# Fitting a nanobody to the helices and loops of ribonuclease 3

How does a protein grip a surface where greasy side chains, exposed backbone and charges of both signs lie side by side? Covering hydrocarbon is usually favorable, but every polar group covered along with it gives up water and needs something in return. That was the problem posed by a patch on the RNase III domain of ribonuclease 3 from Mycoplasma genitalium.

The target sequence was: LATFLKNLDIFPNNWEFFEKAFIHASYINEHEDVSESYDRLEFLGDALIDFVVAKKLFELYPKYNEGLLTRTKIEIVKGENLNRIGMELKLGDFVKLSNGAELTENTVGDVLEALVGAIYEDMG

The starting nanobody was: EVQLVESGGGLVQPGGSLTLSCAASGFTVSDYYIAWYRQAPGKKRELVAGIYDSGNRLYADSVKGRFTISRDNAKNSVYLQMNSLRAEDTAVYYCAAANSIILSNEEDFDYWGQGTLVTVSS

This is the structural model for those sequences.
């Protein structure tokens, strides 16, 4: 994980957020020493991605009306695109799962959002 | 020299089973993300299953519960067990390996096999 984050120019101040970003809910059921999954970080990261993309589109396309801005944003932040990005980054390699649990493309997209949430919480 | 060689494709009836093999040479499969992709005529190539360095396994929703990916490090090989096959599973299946995570601006895997044809027809 550390090498992966370094390759993205991410240097954690609080590693707990980044470790949590890769904890699937199934892992908690079998590991009493872990109390939280990535779910809350994912919730935060979803909002952050939506905001950052909206802000960037507003700046880049001053001639777009609200409807076109909205449609463009949806195409960028839709689950299929986030899943693809997470797959390209190989985020699934670092996910902690219960024995027998398996990843899907949606899980990889969720972890991407959780990672964004962790970056924000750590670096503000 | 690096090679990925797929085998095990063929003709099978609906509901049948096949096992695809991906034999690697020139690198160690446990150091790579290994994935099976498939491409049906007139369609884009799509992910079927993958196995990470960590051993975590990933499946497309369309095959989850029917297909199983596994890795045999002693044989330097990855397998795709395909059960309950359907006509929509007909495709050329490709094995691919990826090592780098930073060069992902390209959706390219580092290595690809030649493909093996799976035909599911009654």

Every structure and outcome here came from computer predictions assessed at the interface, with nothing measured. Each step made one swap in the best design so far, which I'll call the reference. Residues are numbered sequentially along each chain, without an antibody numbering scheme.

## 1. Serine 54 to arginine

The predicted consequence of swapping serine 54 to arginine, in CDR2, was weakened binding. The serine had nestled against the target's Asp93, hydrogen bonding through both side chain and backbone. Arginine might seem a natural partner for an aspartate, but the variant could not be placed reliably. Perhaps the long side chain did not fit where a small hydroxyl had.

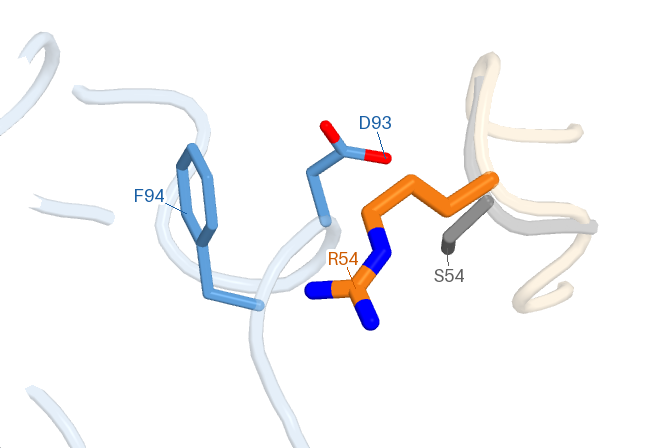
Serine 54 to arginine beside target Asp93 and Phe94, with the old side chain in gray, the new one in orange and target residues in blue. Only one of the repeated predictions is pictured each time, with dashes for its possible hydrogen bonds; the text counts only contacts that most of the models share.

## 2. Tyrosine 33 to tryptophan

In modelled binding, the tyrosine 33 to tryptophan variant outperformed the reference. Both rings, projecting from CDR1, lay against the target's Met87 and Lys90, and the nanobody's Leu103 now also touched that lysine. The broader indole probably covered the methionine and the lysine's hydrocarbon stem more fully. Trp33 was carried forward.

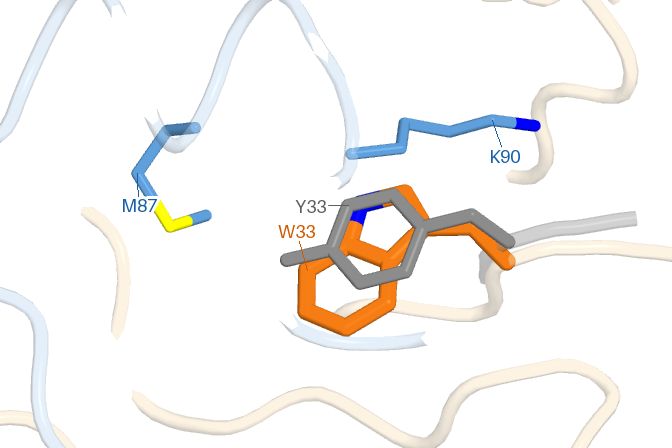
Tyrosine 33 to tryptophan, with target Met87 and Lys90.

## 3. Alanine 98 to aspartate

With alanine 98 changed to aspartate in CDR3, predicted binding improved greatly over the reference. Alanine had only grazed the target's Lys90, whereas aspartate pressed against it and formed a salt bridge. The nanobody's Leu103 lost its contact with that lysine and a backbone hydrogen bond to target Glu88. Giving a countercharge to a lysine already flanked by aromatic rings apparently outweighed those losses. Asp98 joined the reference.

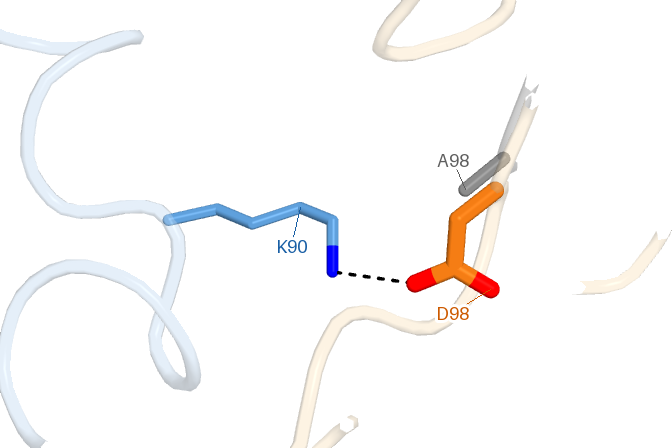
Alanine 98 to aspartate, with target Lys90.

## 4. Aspartate 98 to leucine

Swapping aspartate 98 to leucine produced far looser computed binding than the reference. The salt bridge vanished, and leucine hardly brushed the target's Lys90. Read alongside alanine, this suggested that the benefit had come from charge rather than extra bulk. Aspartate stayed.

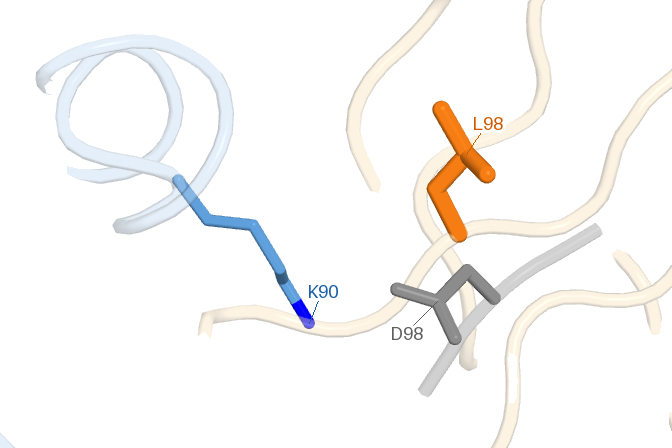
Aspartate 98 to leucine, with target Lys90.

## 5. Leucine 58 to threonine

The predicted affinity of the leucine 58 to threonine variant came out far behind the reference. This CDR2 leucine had rested among the target's Met87, Leu103 and Thr104, a largely hydrophobic spot. No trustworthy arrangement emerged for the variant, so I can only infer that threonine was too short and polar to fill it.

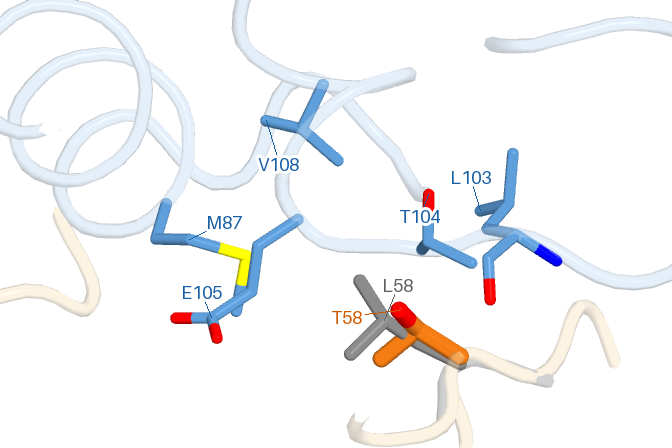
Leucine 58 to threonine, overlaid on the earlier design's pose, with target Met87, Leu103, Thr104, Glu105 and Val108.

## 6. Leucine 58 to phenylalanine

Changing leucine 58 to phenylalanine greatly weakened predicted binding. The ring kept leucine's partners and also reached the target's Glu105 and Val108. Meanwhile, the nanobody's Leu47 lost contact with Glu105, and its Asp61 came close to that same negative charge. The larger ring may have shifted the interface unfavorably, a reminder that touching more residues need not mean fitting better.

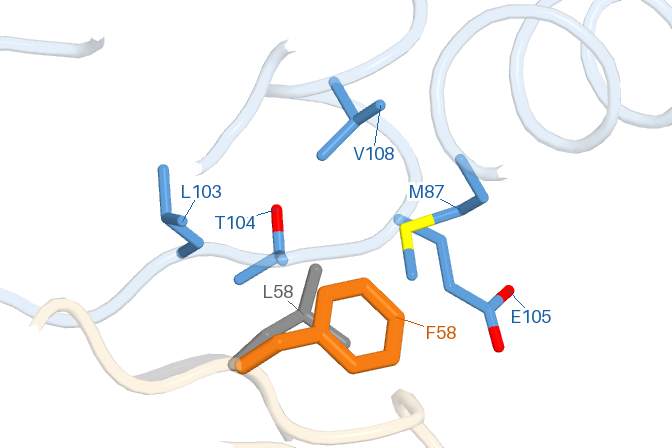
Leucine 58 to phenylalanine, with target Met87, Leu103, Thr104, Glu105 and Val108.

## 7. Tyrosine 52 to isoleucine

The tyrosine 52 to isoleucine variant badly underperformed the reference in modelled binding. From CDR2, the tyrosine had spanned the target's Lys90, Gly92, Asp93 and Leu103. The variant's placement was uncertain, but a compact, branched side chain plausibly lacked the reach and flat face to cover that stretch.

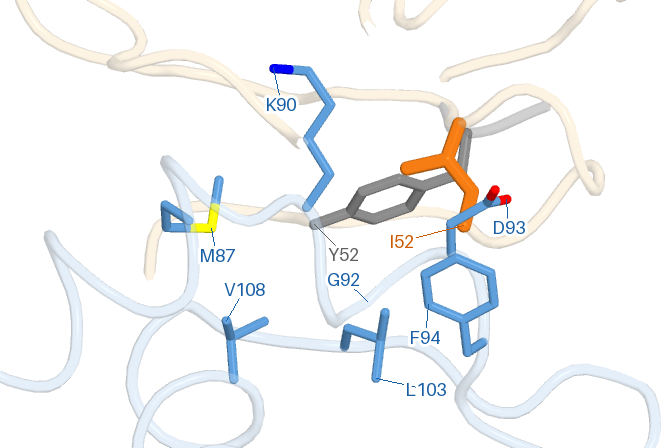
Tyrosine 52 to isoleucine, overlaid on the earlier design's pose, with target residues including Lys90, Gly92, Asp93 and Leu103.

## 8. Serine 54 to histidine

With serine 54 swapped to histidine, predicted binding deteriorated sharply against the reference. Serine's close hydrogen bonding to the target's Asp93 gave way to a complex too uncertain to interpret. Histidine, like arginine, can donate hydrogen bonds, so size and geometry seemed the likelier obstacles.

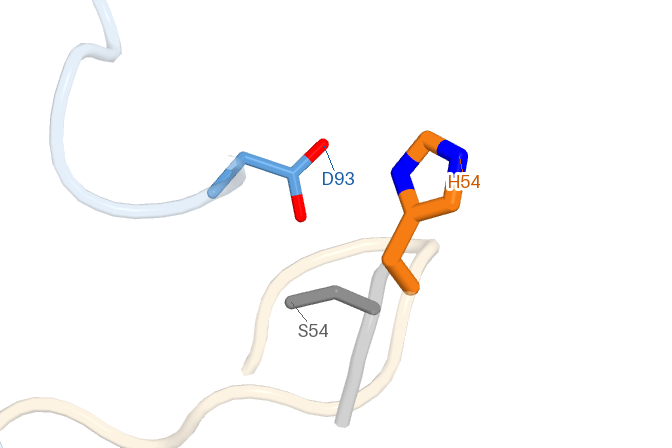
Serine 54 to histidine, with target Asp93.

## 9. Leucine 58 to tyrosine

Compared with the reference, leucine 58 to tyrosine produced much looser modelled binding. Leucine's fit against the target's Met87, Leu103 and Thr104 had no dependable counterpart in the variant. Taken with threonine and phenylalanine, this pointed to a spot suited to a medium-sized aliphatic side chain.

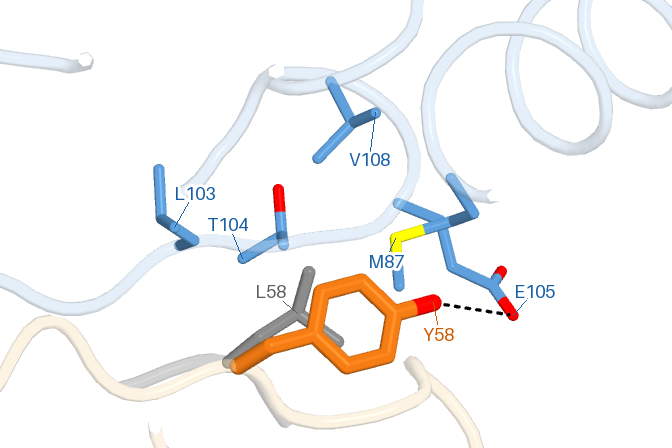
Leucine 58 to tyrosine, with target Met87, Leu103, Thr104, Glu105 and Val108.

## 10. Tyrosine 52 to glutamate

The computed affinity of the tyrosine 52 to glutamate variant fell far behind the reference. The ring that had covered the target from Lys90 across to Leu103 was gone, and the prediction did not settle on a clear binding mode. Repulsion from target Asp93 may have contributed, although the isoleucine result suggested that losing the ring was costly enough.

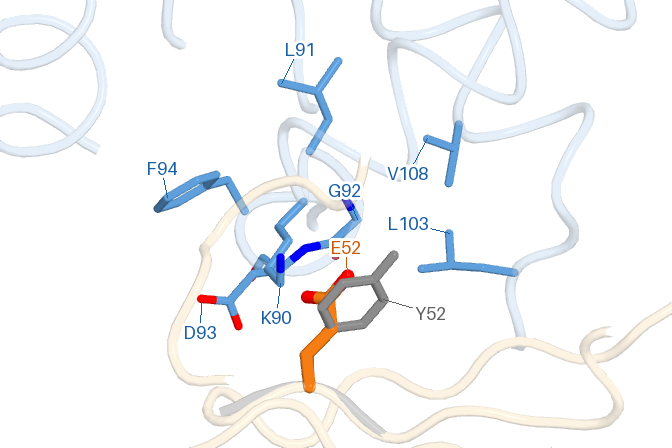
Tyrosine 52 to glutamate, overlaid on the earlier design's pose, with target residues including Lys90, Gly92, Asp93 and Leu103.

## 11. Arginine 57 to asparagine

The expected consequence of arginine 57 to asparagine, in CDR2, was much weaker binding. Arginine had lain along the target's Glu102 and formed a salt bridge with it, while its backbone hydrogen bonded to that of target Leu103. The new contacts could not be established, but a short, neutral amide presumably could not replace the charge pair.

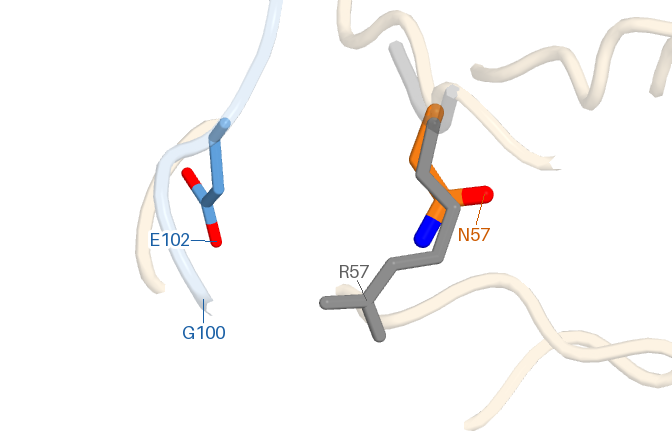
Arginine 57 to asparagine, with target Gly100 and Glu102.

## 12. Asparagine 56 to tyrosine

In predicted binding, the asparagine 56 to tyrosine variant underperformed the reference by a wide margin. This CDR2 asparagine had hydrogen bonded to the target backbone at Gly92 and Val95 and touched Leu97. The variant gave no reliable geometry. A small amide suits exposed backbone, and a bulky phenol probably could not reproduce that fit.

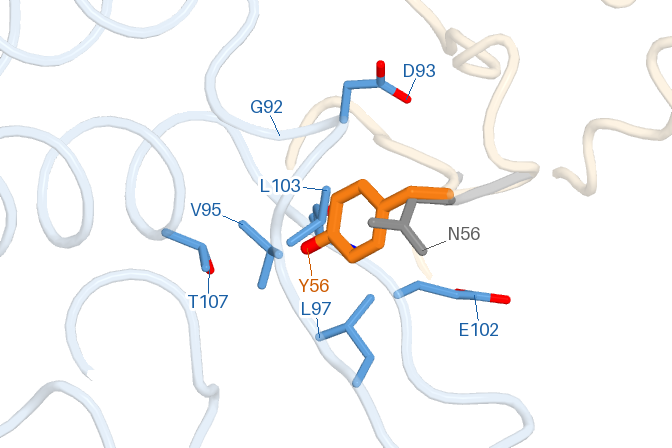
Asparagine 56 to tyrosine, overlaid on the earlier design's pose, with target residues including Gly92, Val95 and Leu97.

## 13. Aspartate 53 to proline

With aspartate 53 changed to proline in CDR2, modelled binding improved over the reference. The aspartate had made a backbone hydrogen bond to the target's Asp93, but had also held a negative charge beside it. Proline gave up that bond and simply rested against Asp93. Relief of repulsion was a likely reason, perhaps helped by a stiffer loop, though this swap could not separate the two. Pro53 was kept.

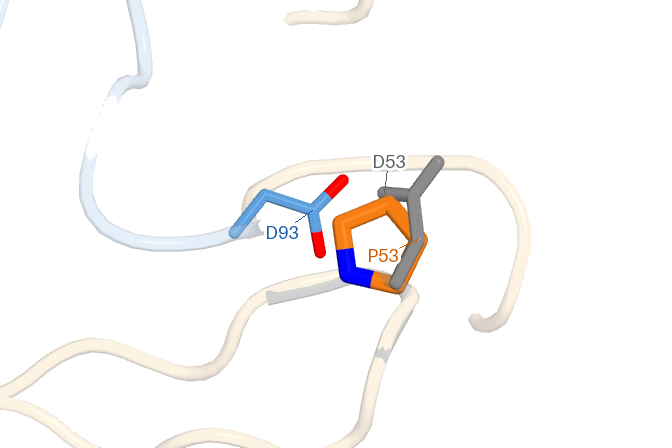
Aspartate 53 to proline, with target Asp93.

## 14. Tyrosine 59 to glycine

Swapping tyrosine 59 to glycine, also in CDR2, produced predicted binding roughly equivalent to the reference. The ring's contact with target Glu102 disappeared, but the backbone hydrogen bond to target Leu103 survived. The nanobody's Arg57 also stopped lying against Glu102 and gained a hydrogen bond to the backbone of target Gly100. Position 59 seemed to work mainly through its backbone, and with no clear gain, tyrosine stayed.

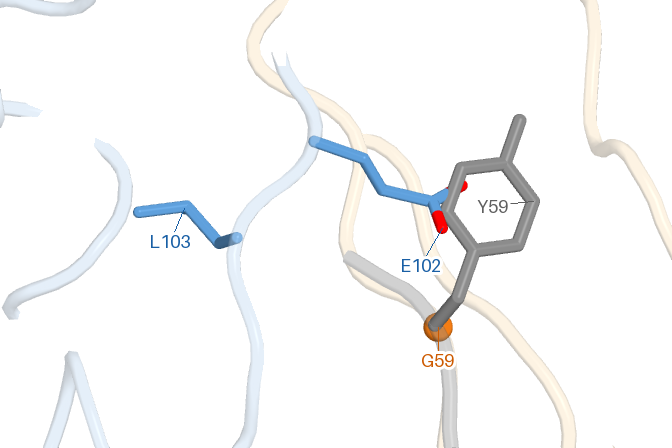
Tyrosine 59 to glycine, with target Glu102 and Leu103.

## 15. Serine 104 to aspartate

The predicted affinity of the serine 104 to aspartate variant came out about even with the reference. This CDR3 serine had hydrogen bonded to the target's Lys90. Aspartate instead made a backbone hydrogen bond to target Glu88, bringing like charges together. The nanobody's Leu58 gained contact with target Glu105, while its Ile101 left target Asn7. These changes may have cancelled out, and serine was retained.

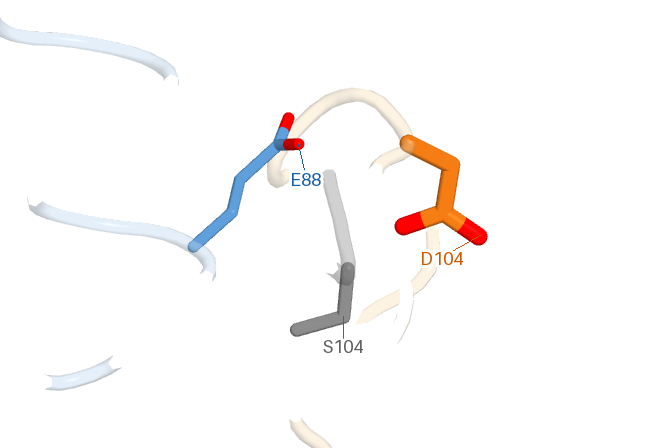
Serine 104 to aspartate, with the old binder overlaid on the new pose beside target Glu88.

## What the predictions favored

The best design overall carried tyrosine 33 to tryptophan, aspartate 53 to proline and alanine 98 to aspartate. Its predicted binding was far better than the start's, and its interface was modelled with confidence.

Its sequence was: EVQLVESGGGLVQPGGSLTLSCAASGFTVSDYWIAWYRQAPGKKRELVAGIYPSGNRLYADSVKGRFTISRDNAKNSVYLQMNSLRAEDTAVYYCAADNSIILSNEEDFDYWGQGTLVTVSS

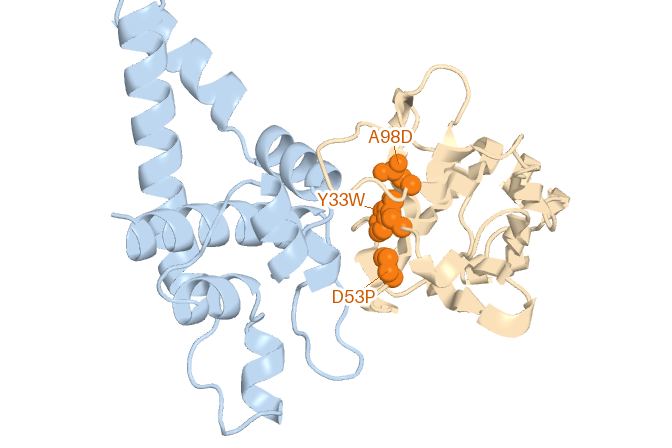
The final complex, with the target in pale blue, the nanobody in pale orange and side chains that differ from the start as orange spheres.

So what did this target want? Around its Lys90, the predictions favored a negative partner at nanobody position 98, with broad aromatic cover from Trp33 and Tyr52. CDR2 carried much of the rest: a small serine at 54 for target Asp93, an amide at 56 for exposed backbone, a positive arginine at 57 for target Glu102, and leucine at 58 against target Met87 and Leu103. At 53, neutral proline was preferred to an acid facing another acid, while positions 59 and 104 tolerated the swaps tried.

The predictions argued against bulky side chains at nanobody positions 54 and 56, against losing the ring at 52 or the charges at 57 and 98, and against either a small polar residue or an aromatic ring at 58.